# Varying an antibody Fv against an ArsR family regulator

The target, an ArsR family transcriptional regulator from Bacteroidota, or possibly one domain of it: MELLEVIKSLSNETRLNILKWLKDPYAHFPKEELSEEALELGVCVSDIAKKAGMSVPTVSDYLKTMAVANILIATRRGQWTYYKRNEQLLQELAMHIKNVL

The starting antibody Fv: VH: QVQLVQSGGEVKKPGASVKVSCKASGYTLTNSRISWVRQAPGQGLEWMGWIAPSNGVAKYAQKVQGRVSMTIDTHTSTANMELRSLRSDDTAVYYCAKKNIGLDQNDDTKGYDVWGQGTTVTVSS VL: DVVMTQSPLSLPVTLGQPASISCRSSQSLVDRAGVTFLSWFQQRPGQSPRRLIYKLSNRDSGVPDRFSGSGSGTDFTLKISRVEAEDVGVYYCMQTRQLPYTFGGGTKVEIK

This is the structural model for those sequences.
């Protein structure tokens, strides 16, 4: 885990909100947009952008930044790119904050 | 070889609680949801809910909402389902199930379902 | 909730002959990417369920090619091209298009 890169990626209110929404998609996205495959792969870029009230290119850049920091996992399926949380990295971050910092 | 081994059968009185455990072997519980399905005697299958092992988020069928809790203990690779305020119509075989993750390199989760052997819960006065 | 209706409830079959099981959903099981979230399960007597088909027509690993799934957004069929003795059991369709996930009522396949 590259701690500084992770923290830099999280130092944005919109990126923090995206992370919160992706923890429980059924609490934040319409159920009609959440099929079994989408829940296993995550939420697609267009749905995240709609929730954020922002353009797809802007949200796509945020999501790519978080994926480079390994906070999110991207999966492409056809023309759709899905993002989900990297729960292992987030658990490591939590333990690092508790035990090291 | 991936297996799901469930706790033994139980007889309970109305109003009691039951906890059914589901232990995975040959596999970690971190990659896909664990579903719970029940089957009353002579009846069909009823989905009760699932839990995501990666972050502990659960979703429940409306019929059992408020009476059911699903949890994961990642240290023991054990999923637990607790059903409270038991009624006679909760008498059923309870199954846990998950998708076996076969190949990581494609967009589909390829593999086959893995089901526990079932746990019979009998609720009688 | 999506209601899943199976027919027939009981299906007596002759060994070596084809069999067909119908399932209908109360709403479309197709998502905006064109994927159909319909699965078929088999439950042999005294055993746990086993998935046969996922995403409408994909056979699970180890499922014989005599089993095939087909359908449209609300009407689905499981076919067994040549019934064998081991095919006795109850068959269920299931939708995973949206929560809560729901099963059909089951179709019992018996040998005449």
């Amino acid at each position: 885990m590259e701690l500084l890169e992770v923290i830099k990626s999280l130092s944005n209110e919109t990126r923090l909100n995206i992370l919160k929404w992706l923890k429980d998609p059924y609490a934040h996205f319409p159920k009609e947009e959440l099929s079994e495959e989408a829940l296993e792969l995550g939420v697609c870029v267009s749905d995240i952008a709609k929730k954020a009230g922002m353009s797809v290119p802007t949200v796509s850049d945020y999501l790519k930044t978080m994926a480079v920091a390994n906070i999110l996992i991207a999966t492409r399926r056809g023309q759709w790119t899905y993002y989900k949380r990297n729960e292992q990295l987030l658990q490591e971050l939590a333990m690092h904050i508790k035990n090291v910092l | 070889q991936v297996q799901l081994v469930q706790s033994g059968g139980e007889v309970k009185k109305p109003g009691a609680s039951v906890k059914v455990s589901c232990k995975a072997s040959g596999y970690t519980l971190t990659n896909s949801r664990i579903s719970w399905v029940r089957q009353a005697p002579g009846q069909g299958l009823e989905w009760m809910g699932w839990i995501a092992p990666s972050n502990g988020v659960a979703k429940y069928a409306q019929k059992v909402q408020g009476r059911v809790s699903m949890t994961i203990d990642t240290h023991t690779s054990t999923a637990n389902m607790e059903l409270r305020s038991l009624r006679s119509d909760d008498t059923a075989v309870y199954y846990c199930a998950k998708k076996n993750i076969g190949l990581d390199q494609n967009d589909d989760t390829k593999g086959y379902d893995v089901w526990g052997q079932g746990t019979t819960v009998t609720v009688s006065s | 909730d999506v209601v899943m209706t199976q027919s027939p409830l009981s299906l007596p079959v002759t060994l070596g002959q084809p069999a067909s099981i119908s399932c209908r959903s109360s709403q479309s099981l197709v998502d905006r990417a064109g994927v159909t979230f319909l699965s078929w399960f088999q439950q042999r007597p005294g055993q746990s369920p086993r998935r046969l088909i996922y995403k409408l027509s994909n056979r699970d690993s180890g499922v014989p090619d005599r089993f095939s799934g087909s359908g449209s957004g609300t009407d689905f069929t499981l076919k067994i091209s040549r019934v064998e003795a081991e095919d006795v059991g109850v068959y269920y369709c299931m939708q995973t298009r949206q929560l809560p996930y729901t099963f059909g009522g089951g179709t019992k396949v018996e040998i005449k």

The site was a largely helical surface rich in acidic residues, including D24, E36, E37, E40 and E87, with Y26, L39 and W80 offering nonpolar contact. Binder residues carry H: or L: for the heavy or light chain and are numbered sequentially along each; target residues have no prefix. All structures and binding changes here were computed, not measured.

## 1. L:L99M

For L:L99M, the predicted call was no difference. Methionine rested against Y26 as leucine had, although a backbone hydrogen bond to that residue disappeared. Either nonpolar side chain seemed to suit the aromatic ring.

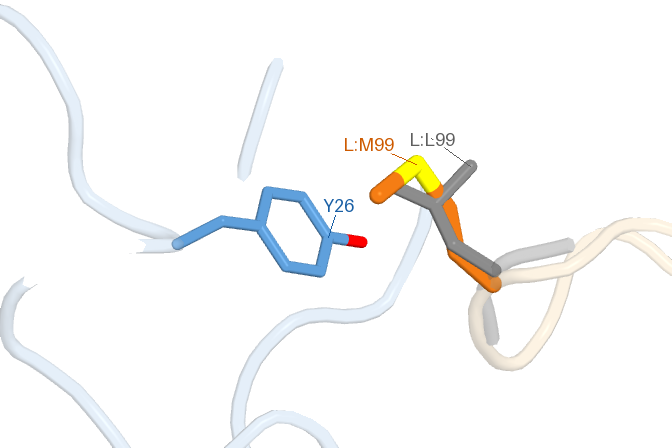
L:L99M beside Y26, with the old side chain gray, the new one orange and target residues blue. Only one of the repeated predictions is pictured each time, with dashes for its possible hydrogen bonds; the description keeps to bonds found in a majority of the models.

## 2. L:K55R

The model said L:K55R left the interface intact. Arginine lost lysine's salt bridge to E37 and stayed near the like-charged R77. New contacts of H:I101 with E36 and H:L103 with L41 may have compensated. The starting design was kept.

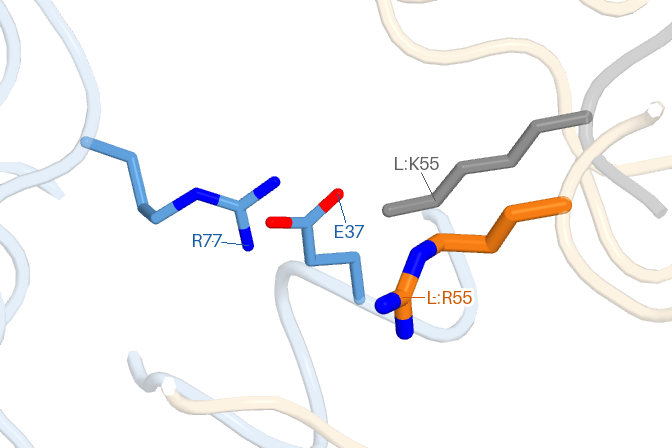
L:K55R with E37 and R77.

## 3. H:N55R/H:D107Q/L:L99K

In the H:N55R/H:D107Q/L:L99K variant, the predicted hold was far weaker, and no reliable pose emerged. H:N55 had hydrogen-bonded to E87 and the K23 backbone, L:L99 had lain against Y26, and H:D107 had lacked a steady partner. Arginine may have been too long to replace asparagine's bridge, but no substitution was isolated.

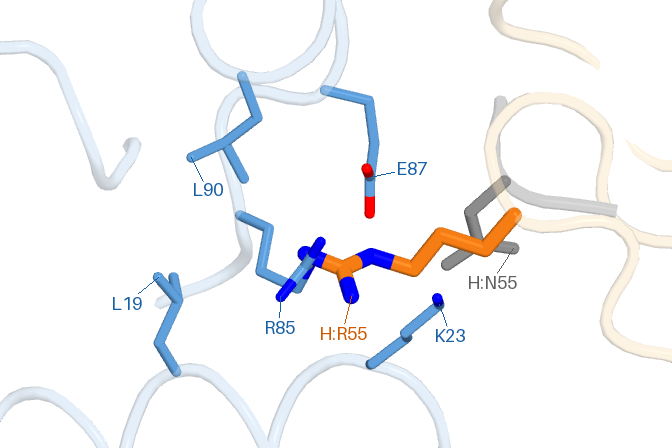
H:N55R overlaid on the earlier pose, near K23, R85 and E87.

## 4. H:S54I/H:D108N/L:L99S

H:S54I/H:D108N/L:L99S was expected to bind far less tightly, and its placement was uncertain. The original residues had contacted E87 and Q91, formed a salt bridge with R77, and touched Y26, respectively. Added bulk, lost charge or reduced nonpolar surface could each have contributed.

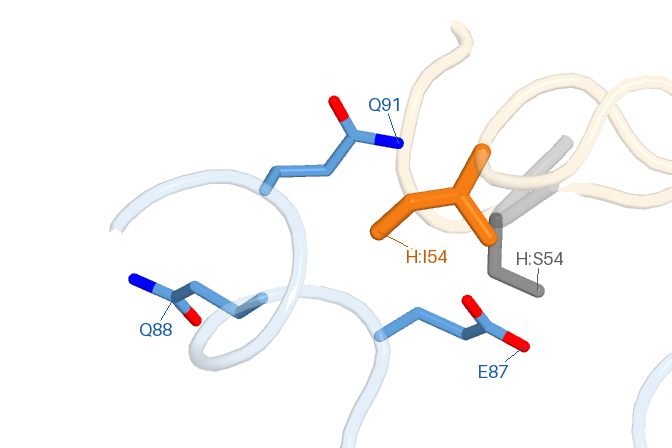
H:S54I with E87, Q88 and Q91.

## 5. H:S54D

Next to the starting design, H:S54D was predicted to bind better, and it became the best design so far. Aspartate stayed against E87, while the backbone hydrogen bond to Q91 vanished. These contacts did not explain the gain, since neighboring acids would ordinarily repel.

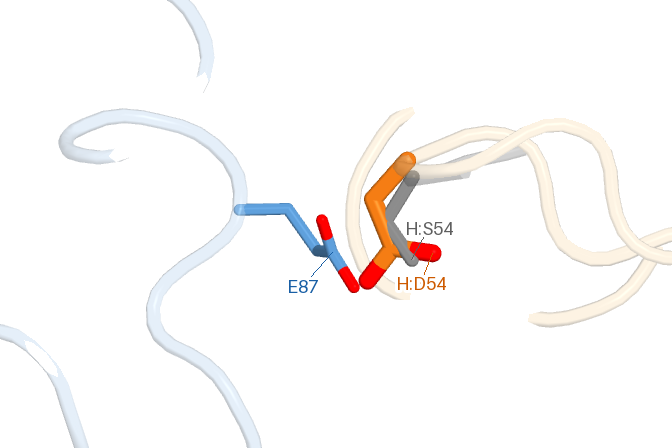
H:S54D beside E87.

## 6. H:K59M/L:F37N/L:L99K

For H:K59M/L:F37N/L:L99K, the predicted call was far worse, with no dependable pose. H:K59 had paired with D24 and, like L:L99, touched Y26; L:F37 had covered S35, E36 and E37. Removing a positive charge while making nonpolar positions polar plausibly undermined both patches.

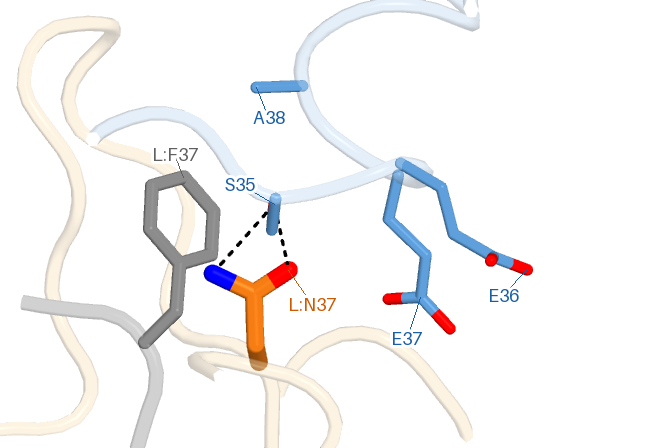
L:F37N with S35, E36, E37 and A38.

## 7. H:R33L/H:D113L

The model said H:R33L/H:D113L strengthened the interface, and both substitutions were carried forward. H:L33 kept arginine's packing against L39 but gave up its hydrogen bond to that backbone and its salt bridge to E40. Position H:113 had no steady contact before or after.

H:W50 now reached Y26 and L39, and H:I101 reached L39, while light-chain contacts with S35 receded. Better nonpolar packing may have outweighed the polar losses, though neither substitution was tested alone.

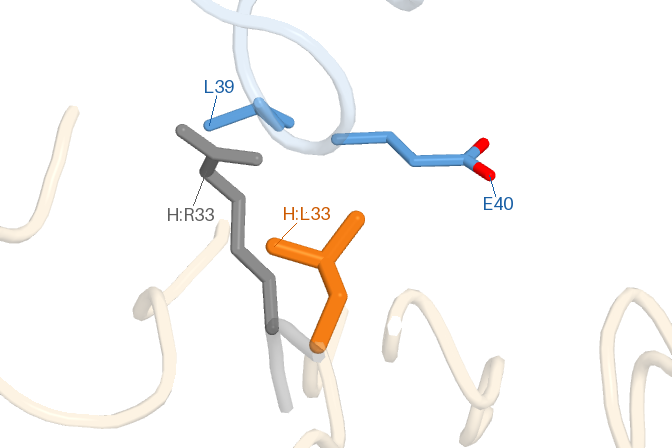
H:R33L with L39 and E40.

## 8. H:A52V/H:Q105L/H:Y112M

In the H:A52V/H:Q105L/H:Y112M variant, the predicted hold was stronger, making it the best design so far. None of the replaced residues had steadily touched the target, and of the new ones only H:V52 grazed L39. L:K55 stopped packing against E37. Altered loop shape might have helped, but the contacts left the gain largely unexplained.

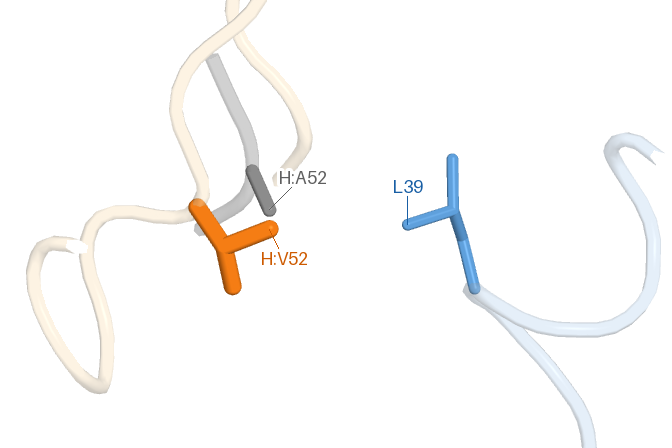
H:A52V beside L39.

## 9. L:T96S

L:T96S was expected to bind just as tightly and was not adopted. Serine preserved threonine's packing and hydrogen bonds with E36, including the one between backbones, suggesting that the methyl group was dispensable. Elsewhere, L:R32 lost its hydrogen bond to S46 at no evident cost.

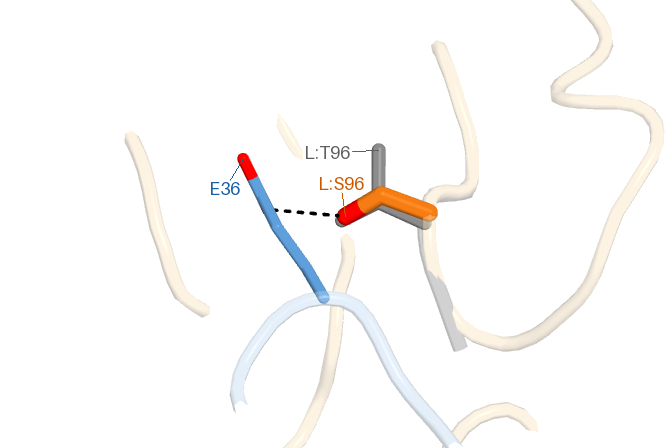
L:T96S beside E36.

## 10. H:N106D/H:G111R

Next to the best design so far, H:N106D/H:G111R was predicted to bind equally well and was set aside. Neither original residue had a steady contact, nor did H:D106. H:R111 formed a salt bridge with E40, and H:L103 picked up L41. An added charge pair did not guarantee a gain.

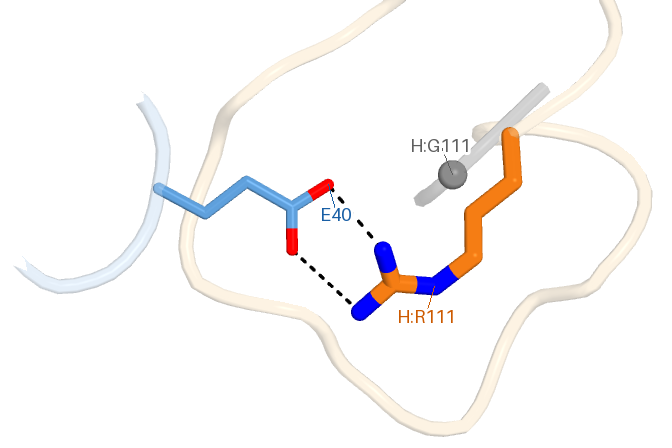
H:G111R beside E40.

## 11. H:L103T/H:D108P/L:D31S

For H:L103T/H:D108P/L:D31S, the predicted call was far worse. H:L103 had packed against E40 and I73, L:D31 had brushed S35, and H:D108 no longer had a steady partner. None of the replacements engaged the target.

The H:K99 salt bridge to E36, H:I101 packing against E40 and the L:R32 bond to S46 also disappeared. Proline restricts the backbone and may have reshaped CDR-H3, though its effect was not isolated.

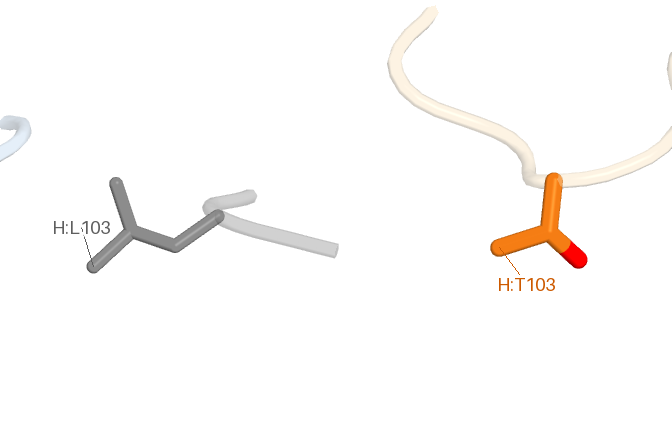
H:L103T with the earlier binder overlaid on the new pose, and no target residue near enough to draw.

## 12. H:D54E/H:I101F/L:F37D

The model said H:D54E/H:I101F/L:F37D weakened the interface. H:E54 still touched E87, and H:F101 added L39 to isoleucine's contact with E40. However, L:D37 only skimmed S35 where phenylalanine had covered S35 through E37. The backbone bond from L:T96 to E36 went too, as did L:R32's bond to S46. Placing an acid beside E36 and E37 seemed the likeliest cause.

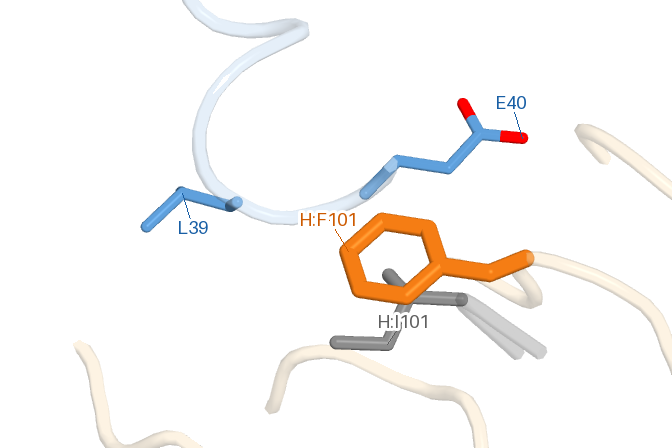
H:I101F with L39 and E40.

## 13. H:K110F/L:F37L/L:L99E

In the H:K110F/L:F37L/L:L99E variant, the predicted hold was far weaker, without a trustworthy pose. Phenylalanine could not reproduce H:K110's salt bridge to E40, leucine offered less surface for S35 through E37, and glutamate put a charge where L:L99 had met Y26. Their separate effects remained unknown.

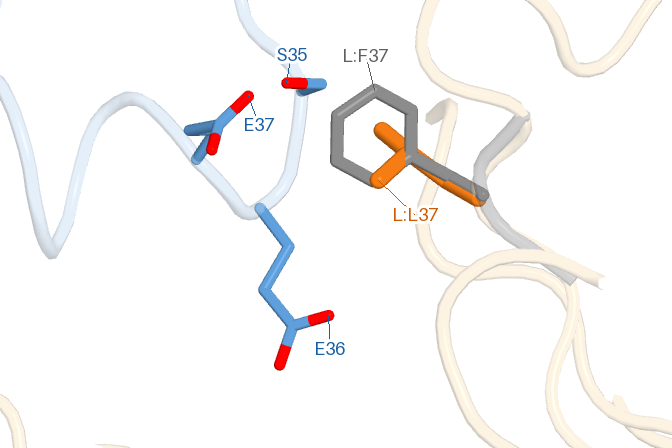
L:F37L overlaid on the earlier pose, with S35, E36 and E37.

## 14. H:N100D

H:N100D was expected to bind less tightly. Neither asparagine nor aspartate touched the target steadily, so direct contacts offered no explanation. The added negative charge may have disturbed CDR-H3 or been repelled by the acidic site.

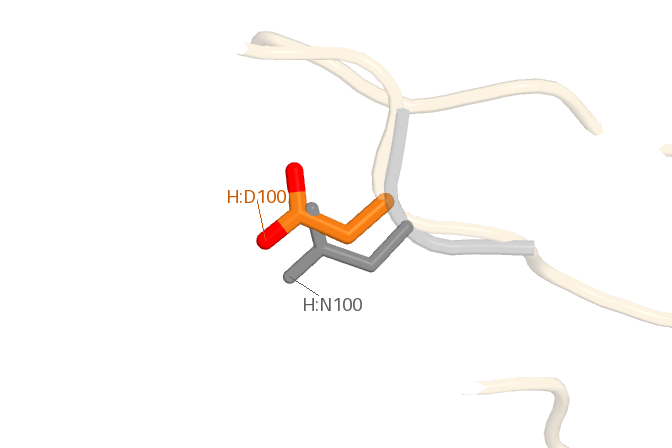
H:N100D, with no target residue near enough to draw.

## 15. H:L103T

Next to the best design so far, H:L103T alone was predicted to bind equally well and was not kept. Leucine's packing against E40 and I73 gave way to light touches on these, T75 and K84. H:I101 gained a backbone hydrogen bond to K84, while L:R32 lost its bond to S46. Candidate 11's decline therefore probably involved H:D108P or L:D31S, alone or in combination with this substitution.

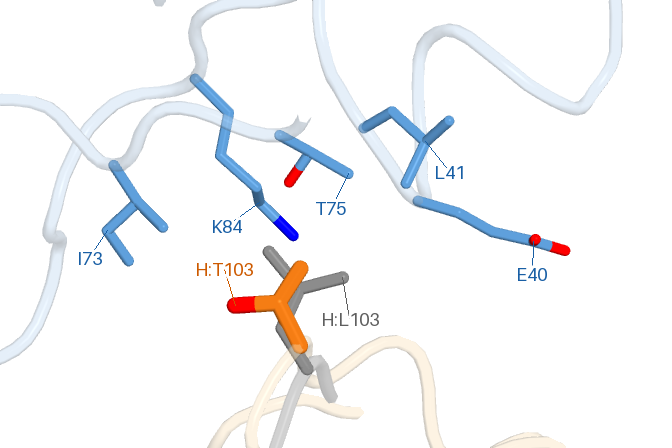
H:L103T with E40, I73, T75 and K84.

## 16. H:K99N/L:R97F

For H:K99N/L:R97F, the predicted call was far worse. Asparagine lost H:K99's salt bridge to E36. Phenylalanine lost L:R97's hydrogen bond to the E32 backbone and only grazed E32 and L34 through E36. L:R32 again released S46. Removing positive charges facing this acidic stretch was a plausible cause.

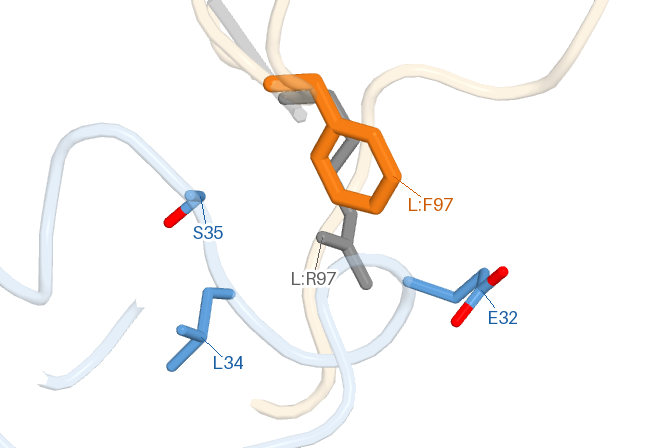
L:R97F with E32, L34 and S35.

## What this target wants from a binder

The best design was candidate 8, carrying H:R33L/H:A52V/H:S54D/H:Q105L/H:Y112M/H:D113L and an unchanged light chain. Its interface was modelled with confidence, and its predicted binding was far better than the starting design's.

Its sequence: VH: QVQLVQSGGEVKKPGASVKVSCKASGYTLTNSLISWVRQAPGQGLEWMGWIVPDNGVAKYAQKVQGRVSMTIDTHTSTANMELRSLRSDDTAVYYCAKKNIGLDLNDDTKGMLVWGQGTTVTVSS VL: DVVMTQSPLSLPVTLGQPASISCRSSQSLVDRAGVTFLSWFQQRPGQSPRRLIYKLSNRDSGVPDRFSGSGSGTDFTLKISRVEAEDVGVYYCMQTRQLPYTFGGGTKVEIK

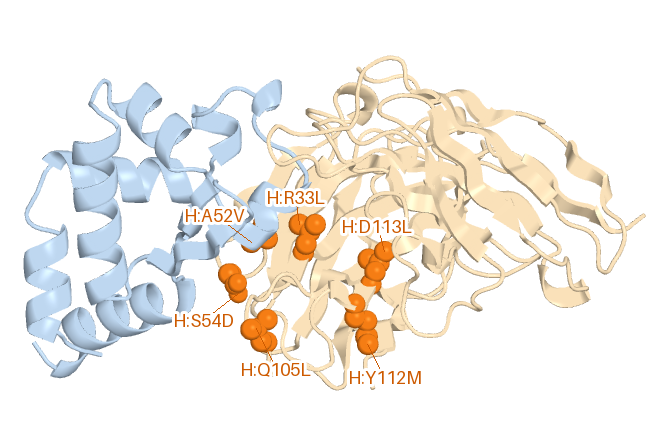
The final complex, with the target pale blue, the binder pale orange and substituted side chains as orange spheres.

The predictions favored positive side chains facing the target's acids: H:K59 at D24, H:K99 at E36, H:K110 at E40, and L:R32 at E33 and D47. They also favored nonpolar packing, with H:L33 and H:W50 around L39, leucine or methionine at L:99 against Y26, and phenylalanine at L:37 over S35 through E37. Hydrogen bonds came from H:N55 to K23 and E87, L:R97 to E32, and threonine or serine at L:96 to E36. Aspartate was preferred to serine at H:54 for unclear reasons, while L:55 and H:103 each tolerated an alternative.

The predictions argued against aspartate at H:100 and, less firmly because these changes came in groups, against neutralizing H:K59, H:K99 or H:K110, replacing L:F37, making L:99 polar, or putting proline at H:108.